# Designing a minibinder for the mercuric resistance operon regulatory protein

The target is the bacterial mercuric resistance operon regulatory protein.

Target sequence: MSRSPRDDRRRGHDADGADAPYTIGTLARAAGVHVETVRYYQRIGLIAEPPRPPGGVRHYAPEIAERIRFIKRAQRLGFTLHEIAELLDLGDGRCADVRRRAEARRDQITAQIGDLRSMRDALEGLIRACRTGRRRHCPIVQNLARGRPPSKDPRPS

Starting binder: GDEEDERRLRRMSFEELKRELRRLARRLRERGEGAMADMGERQARDPADARFLAKAFARALRR

A model of the two together, with the target as the first chain:
């Protein structure tokens, strides 16, 4: 007896080199979304809508599951739907526009990382000040109440 | 077609795009495509998305 405990063949892949198709339900499951999300992405043009054979159901190529996972990941990174459509090169091949938008988003993310690093460093300094000194008022609370960032060398008053 | 929609939508402000999207969404609901209308209106959070979705809705309505 040589059957594995689970069929290793992924749905949508065949021995003849043609991928076995998903139905909309198995596609949604493979991509980790609700069926209504698949229908929505179809209707707004982010994924292709395959033809429906007479008397049958639509079949989706396995690459569509990967595309849906890409769309979800790009949304988590803060891309808008318009930007995602351009990243997917949906029919117009404007790679230079896609590159420009990705560069702008990368620059925004880089700036955000810098800001978060500065905040982290400022907080570490205030935490250290609280740990090494016995202050009447916590400098973290005082700086937040005044709305200004902590200084690494505050002037005496 | 698509090019005519693009020219029309390009000139609209964000508020105009939201109104246009709402109008198109109502038409989609009238033909039984309420899920598309609901999801699109929730995702039209800035002018670029609103324009993209309005164009997609107009295209869907031409079918």
């Amino acid at each position: 007896m040589s059957r594995s405990p689970r069929d290793d063949r992924r749905r949508g892949h065949d021995a003849d080199g043609a991928d076995a198709p998903y139905t909309i339900g198995t596609l949604a499951r493979a991509a980790g979304v609700h069926v209504e999300t698949v229908r929505y992405y179809q209707r707004i043009g982010l994924i292709a809508e395959p033809p429906r054979p007479p008397g049958g159901v639509r079949h989706y190529a396995p690459e569509i599951a990967e595309r849906i996972r890409f769309i979800k990941r790009a949304q988590r990174l803060g891309f808008t739907l318009h930007e995602i459509a351009e990243l997917l090169d949906l029919g117009d091949g404007r790679c230079a526009d896609v590159r420009r938008r990705a560069e702008a988003r990368r620059d925004q993310i880089t700036a955000q990382i810098g800001d978060l690093r500065s905040m982290r460093d400022a907080l570490e300094g205030l935490i250290r000040a609280c740990r090494t000194g016995r202050r009447r008022h916590c400098p973290i609370v005082q700086n937040l109440a005044r709305g200004r960032p902590p200084s690494k060398d505050p002037r005496p008053s | 077609g698509d090019e005519e929609d693009e020219r029309r939508l390009r000139r609209m402000s964000f508020e105009e795009l939201k109104r246009e999207l709402r109008r198109l969404a109502r038409r989609l609901r009238e033909r039984g495509e309420g899920a598309m209308a609901d999801m699109g209106e929730r995702q039209a959070r800035d002018p670029a998305d609103a324009r993209f979705l309005a164009k997609a809705f107009a295209r869907a309505l031409r079918r």

All structures and binding outcomes here are computed predictions, not laboratory measurements.

## Around the target's Tyr40

Problem: Would the binder bind better or worse after Gln43Asp, in its third helix?

Solution: Better, by prediction, and this design becomes the reference, the best so far, on which further mutations are made. The starting design has no reliable placement on the target. With the mutation it finds one, in which Asp43 hydrogen-bonds to the target's Tyr40 and rests against its Leu81. A short carboxylate is a good partner for a tyrosine hydroxyl and may help fix the binder's position.

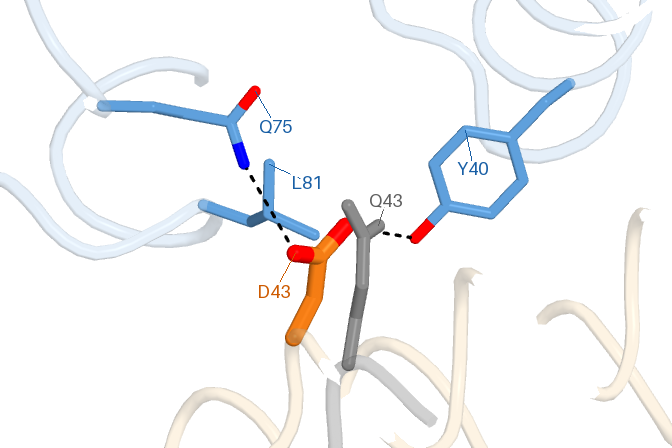
Gln43Asp beside the target's Tyr40, Gln75 and Leu81, with the old side chain in gray, the new one in orange and target residues in blue. These views use one predicted model apiece and draw its polar contacts as dashes; some don't hold up in repeat predictions, and the text doesn't count them.

Problem: If we swap in Leu53Met, in the fourth helix, does the binder hold onto the target any differently?

Solution: Not really; predicted binding is about the same, and the reference stays. Leu53 lies against the target's Tyr40, Ile44 and Leu81, whereas methionine keeps only Tyr40. The binder's Asp49 also trades a hydrogen bond to the target's Leu81 backbone for one to Thr80.

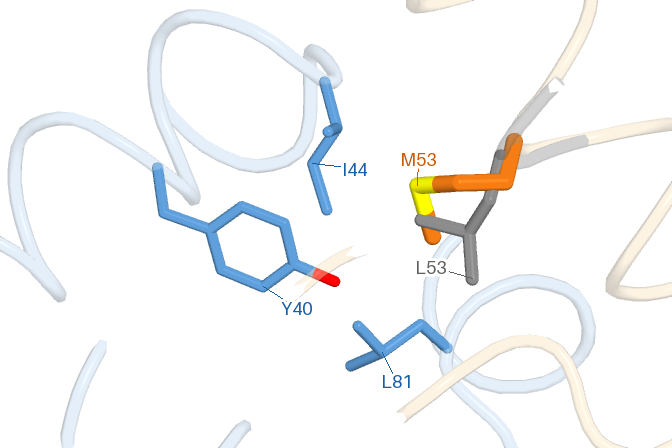
Leu53Met with the target's Tyr40, Ile44 and Leu81.

Problem: Would you expect Met39Leu, in the third helix, to destabilise the complex?

Solution: No, predicted stability stays about the same, so Met39 remains. Methionine spans the target's Glu36, Thr37 and Tyr40. The shorter leucine touches only Tyr40, but its backbone makes a hydrogen bond to that residue, which may offset the lost packing.

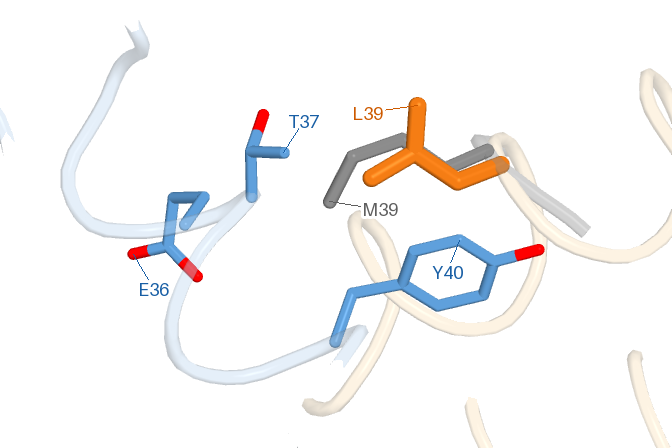
Met39Leu with the target's Glu36, Thr37 and Tyr40.

Problem: Met39Trp: keep or toss, binding-wise?

Solution: Toss; predicted binding worsens. Where methionine fits against the target's Glu36, Thr37 and Tyr40, tryptophan leaves the binder without a dependable placement. Since leucine is tolerated, the rigid indole ring is probably too bulky for this spot.

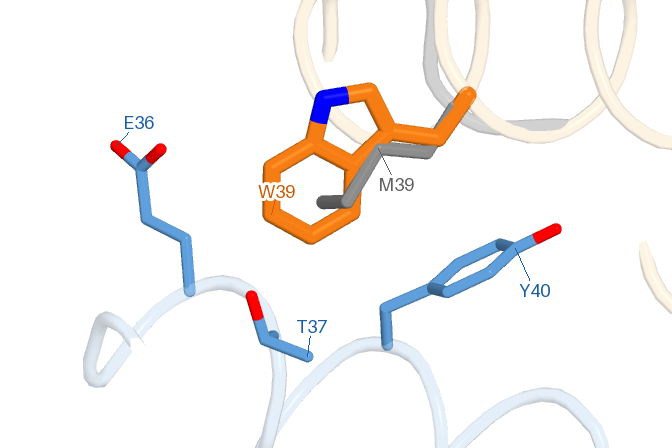
Met39Trp with the target's Glu36, Thr37 and Tyr40.

## The target's Thr80 to His82 and the neighbouring helix

Problem: Is the Asp49Leu design, mutated in the fourth helix, a stronger or weaker binder than the reference?

Solution: Far weaker, in the prediction, and it is discarded. Asp49 sits against the target's Thr80 and hydrogen-bonds to the backbone of Leu81 and His82. Leucine's side chain cannot form such bonds, which may be why no clear binding arrangement emerges.

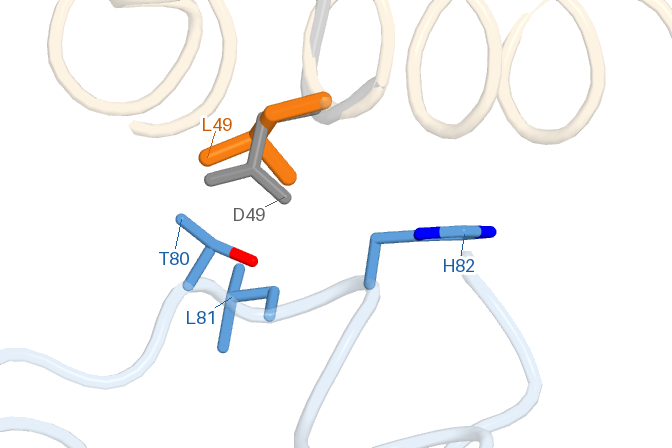
Asp49Leu with the target's Thr80, Leu81 and His82.

Problem: Would the binder bind better or worse after Arg19Ala/Ala48Glu, in its second and fourth helices?

Solution: Better, as modelled, and both mutations enter the reference. Binder position 19 has no lasting contact with the target before or after, and position 48 leans on the target's His82 as either alanine or glutamate. The contacts do not explain the gain, and this design cannot assign it to either mutation.

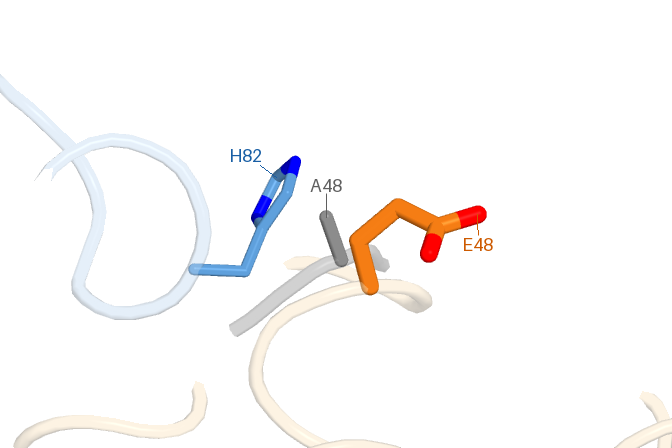
Ala48Glu with the target's His82.

Problem: If we swap Leu53Met into this new reference, does the binder hold on any differently?

Solution: Yes, it is predicted to lose hold, so Leu53 stays. Methionine again keeps the target's Tyr40 while giving up Ile44 and Leu81. Branched leucine seems to fill this hydrophobic patch more fully, though the contacts do not settle why the same loss was tolerated earlier.

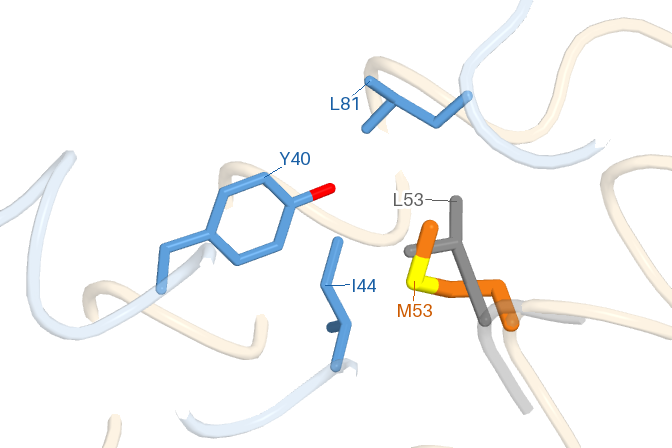
Leu53Met with the target's Tyr40, Ile44 and Leu81.

Problem: Would you expect Met39Lys to destabilise the complex?

Solution: Yes, the complex is predicted to be much less stable, and the mutation is dropped. In the reference, Met39 packs against the target's Glu36, Thr37 and Tyr40, and its backbone hydrogen-bonds to Tyr40. Lysine yields no convincing complex, despite the nearby glutamate. Alongside leucine and tryptophan, this suggests a site suited to a medium-sized nonpolar side chain.

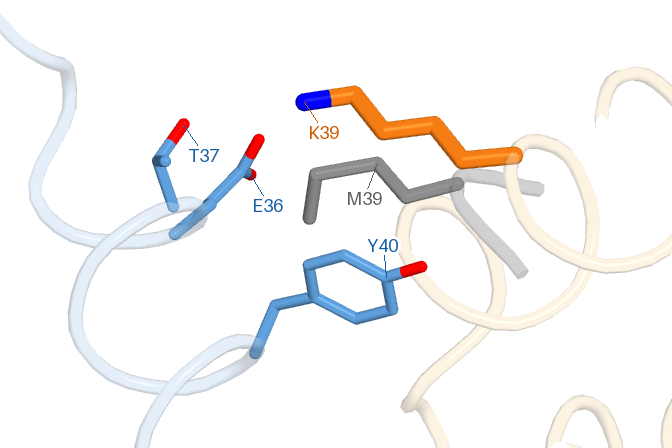
Met39Lys laid onto the reference's pose, with the target's Glu36, Thr37 and Tyr40.

Problem: Asp49Leu/Arg59Met, both in the fourth helix: keep or toss?

Solution: Toss; predicted binding worsens greatly, and the binder has no settled position. Asp49 had packed against the target's Thr80 and Leu81 and bonded to the Leu81 and His82 backbone, while Arg59 only grazed the target's Arg43 and Ile44. Asp49Leu alone was very damaging earlier, so it is the likely cause; the effect of Arg59Met remains unknown.

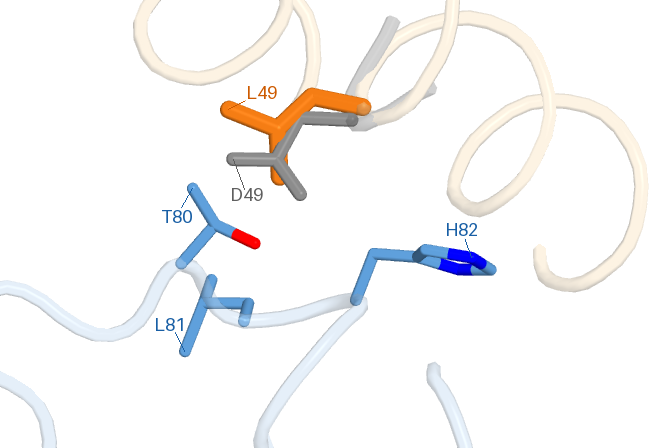
Asp49Leu with the target's Thr80, Leu81 and His82.

Problem: Is the Asp49Ser design a stronger or weaker binder than the reference?

Solution: Stronger, by prediction, and it becomes the reference. Serine keeps the hydrogen bond to the target's His82 backbone and bonds to Thr80, giving up aspartate's contacts with Leu81. The binder's Asp46 now settles against Thr80, while its Phe52 leaves His82. Position 49 apparently needs a small hydrogen-bonding group rather than a negative charge.

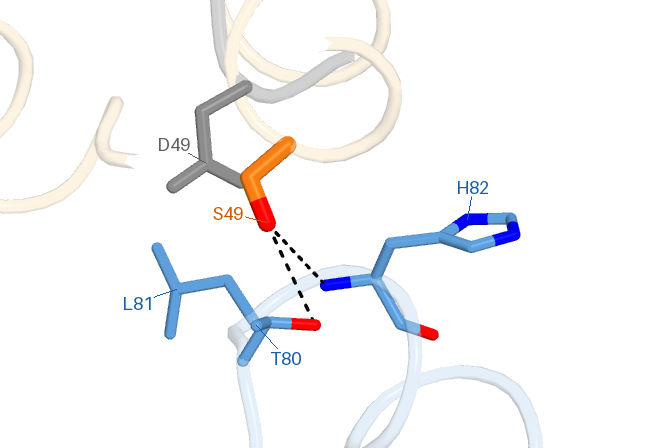
Asp49Ser with the target's Thr80, Leu81 and His82.

Problem: Would the binder bind better or worse after Asp46Leu, in the loop before its fourth helix?

Solution: Much worse, the prediction says, so Asp46 stays. Aspartate rests on the target's Thr80, which leucine only brushes. The binder's Ser49 loses its hydrogen bond to the target's His82 backbone, although Phe52 regains contact with His82. Aspartate often caps the start of a helix, so it may be holding Ser49 in position.

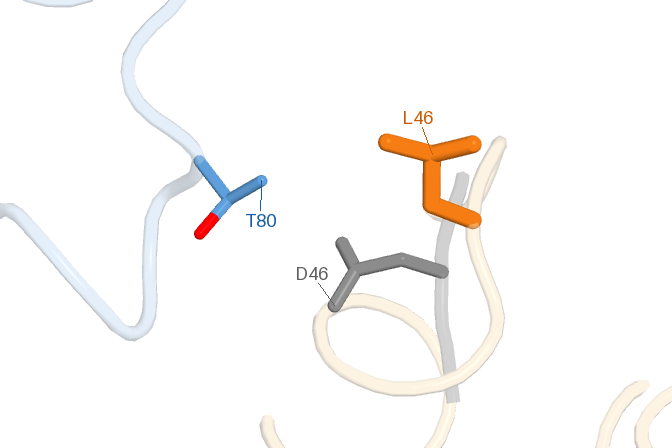
Asp46Leu with the target's Thr80.

Problem: If we swap in Phe52Tyr, in the fourth helix, does the binder hold on any differently?

Solution: Yes, it is expected to hold on better, and this is the new reference. Phenylalanine lies against the target's Ile44 and Ala85. Tyrosine keeps that packing, adds Leu81 and hydrogen-bonds to the Ile44 backbone. Its hydroxyl probably satisfies a free carbonyl at the end of the target's helix while the ring covers nonpolar surface.

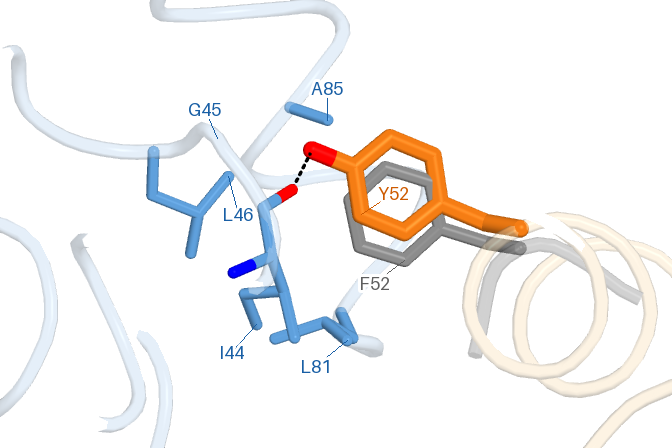
Phe52Tyr with the target's Ile44, Gly45, Leu46, Leu81 and Ala85.

## The hydrophobic patch and its polar border

Problem: Would you expect Gly40Asp, in the binder's third helix, to destabilise the complex?

Solution: Yes, severely, according to the prediction, and the mutation is rejected. Gly40 makes only slight contact with the target's Tyr40, yet aspartate here leaves no trustworthy placement. Glycine may provide clearance for the target's ring, with little room for a charged side chain.

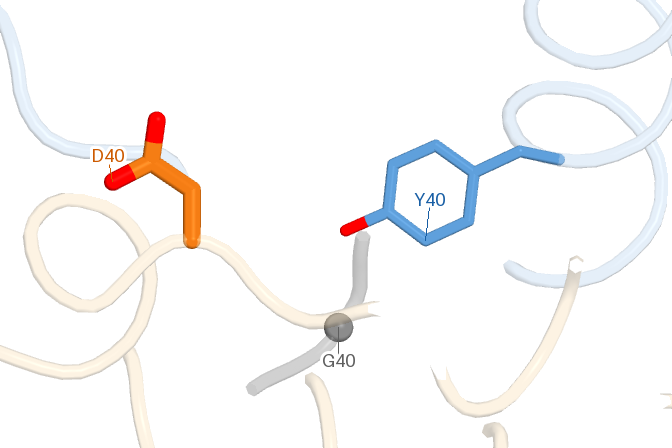
The binder's Gly40Asp laid onto the reference's pose, with the target's Tyr40.

Problem: Glu48Ala: keep or toss, binding-wise?

Solution: Either; predicted binding is essentially unaffected, and the reference retains Glu48. Both residues touch the target's His82, so the carboxylate seems dispensable here. This hints that Arg19Ala mattered in the earlier pair, but the binder has changed since, and that mutation is never tried alone.

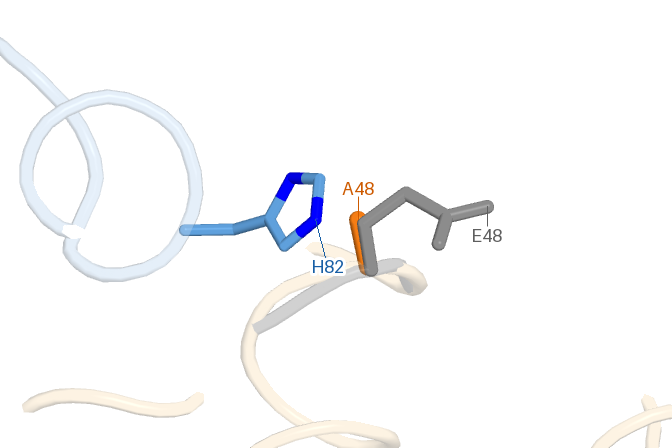
Glu48Ala with the target's His82.

Problem: With Tyr52 now in place, is the Asp46Leu design stronger or weaker than the reference?

Solution: Far weaker in the model, and it is set aside. Leucine again makes only glancing contact with the target's Thr80, and the binder shifts on the target. Its Ser49 loses the hydrogen bonds it makes in this reference to the target's Leu81 and His82 backbone, supporting the idea that Asp46 positions it.

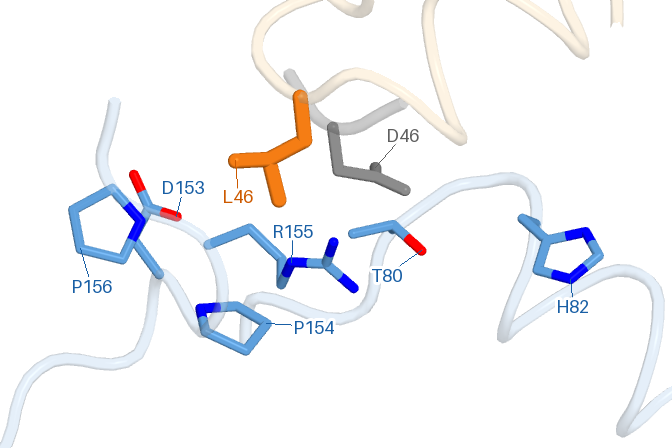
Asp46Leu with the target's Thr80, His82 and Asp153 to Pro156.

Problem: Would the binder bind better or worse after Leu53Trp?

Solution: Far worse, as computed, so leucine remains. Its packing against the target's Tyr40, Ile44 and Leu81 gives way to a complex with no well-defined arrangement. Tryptophan probably overfills the space. With methionine also offering no gain, shape appears to matter as well as hydrophobicity.

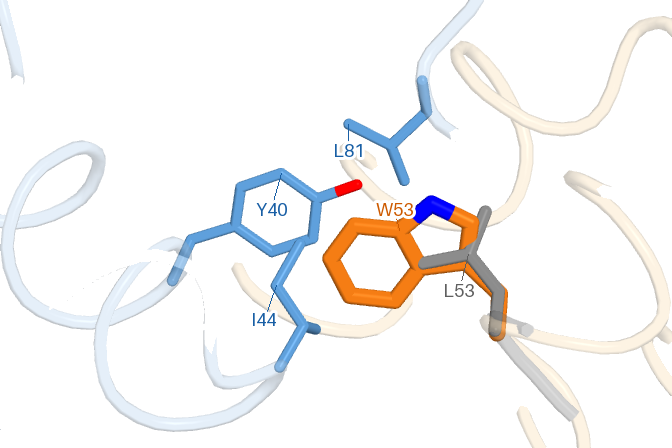
Leu53Trp laid onto the reference's pose, with the target's Tyr40, Ile44 and Leu81.

Problem: If we swap in Tyr52Lys, does the binder hold on any differently?

Solution: Yes, its predicted hold weakens sharply, and Tyr52 is retained. Tyrosine covers the target's Ile44, Leu81 and Ala85 and bonds to the Ile44 backbone; with lysine, no reliable placement is found. Lysine can donate hydrogen bonds, but a flexible, charged chain is probably a poor substitute for a ring on this nonpolar surface.

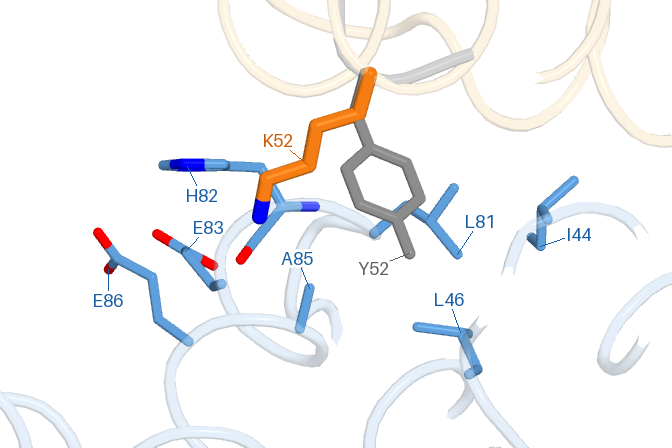
Tyr52Lys laid onto the reference's pose, with target residues including Ile44, Leu46, Leu81 and Ala85.

## Along the target's helix from Glu36 to Arg43

Problem: Would you expect Ala35Tyr, in the third helix, to destabilise the complex?

Solution: No, modelled stability is about the same, and the reference is unchanged. Alanine touches the target's Glu36, and tyrosine extends to its Arg39 and Tyr40 as well. The added contact brings no evident benefit, perhaps because it lies at the exposed edge of the interface.

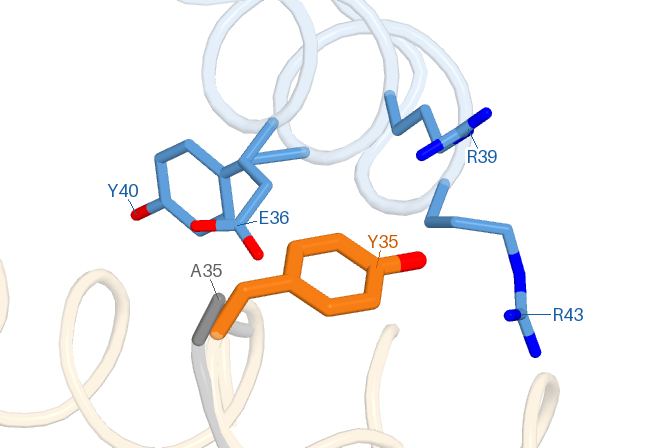
Ala35Tyr with the target's Glu36, Arg39, Tyr40 and Arg43.

Problem: Met36Ile, in the same binder helix: keep or toss?

Solution: Either; predicted binding is similar, so Met36 stays. Methionine rests on the target's Arg43. Isoleucine also reaches the target's Arg39 and Tyr40, and the binder's Ala60 comes against Arg43. Either nonpolar side chain seems adequate here, and again more contact brings no clear gain.

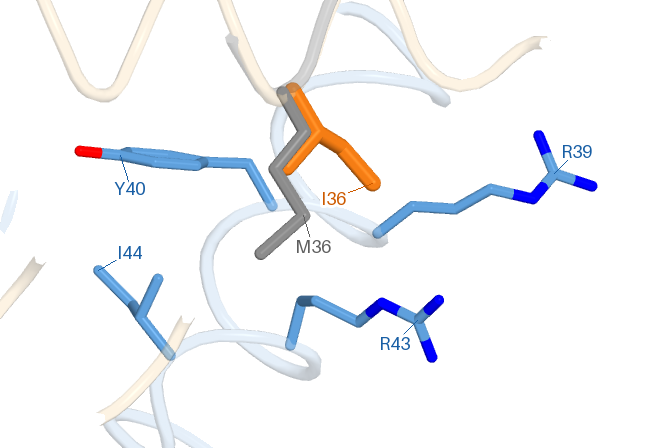
Met36Ile with the target's Arg39, Tyr40, Arg43 and Ile44.

## What the target wants from a binder

The best design carries Arg19Ala/Gln43Asp/Ala48Glu/Asp49Ser/Phe52Tyr. It is predicted to bind far better than the start, with a confidently modelled interface.

Final binder: GDEEDERRLRRMSFEELKAELRRLARRLRERGEGAMADMGERDARDPESARYLAKAFARALRR

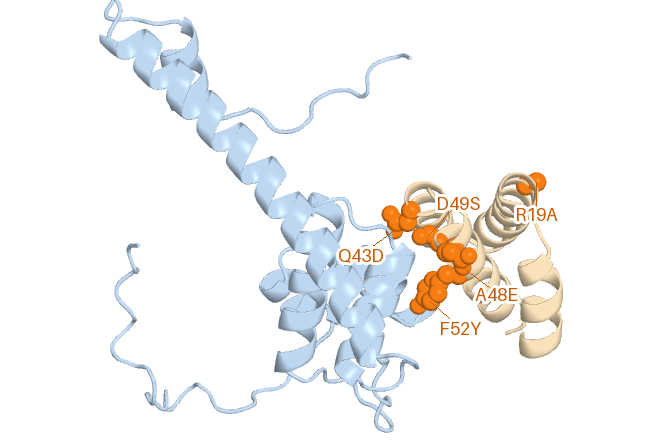
The final complex, with the target in pale blue, the binder in pale orange and side chains that differ from the start as orange spheres.

The predictions favor close-fitting cover for the target's Tyr40, Ile44, Leu81 and Ala85. At binder position 53 that means leucine, and at 52 an aromatic ring, preferably tyrosine, which also bonds to the Ile44 backbone. Binder position 39 suits methionine or leucine against the target's Tyr40.

Around this patch, they favor short polar side chains. The binder's Asp43 hydrogen-bonds to the target's Tyr40 and Gln75 in the final model. Its Ser49 bonds to the target's Leu81 and His82 backbone, apparently supported by Asp46 against the target's Thr80.

Binder positions 35, 36 and 48 tolerate the alternatives tried. The binder's Glu33 forms a salt bridge with the target's Arg43, and its Ala56 touches the target's Ile44, but neither is mutated, so their importance is untested.

In the binder, the predictions argue against tryptophan at 39 or 53, lysine at 39 or 52, aspartate in place of Gly40, and leucine in place of the polar residues at 46 and 49.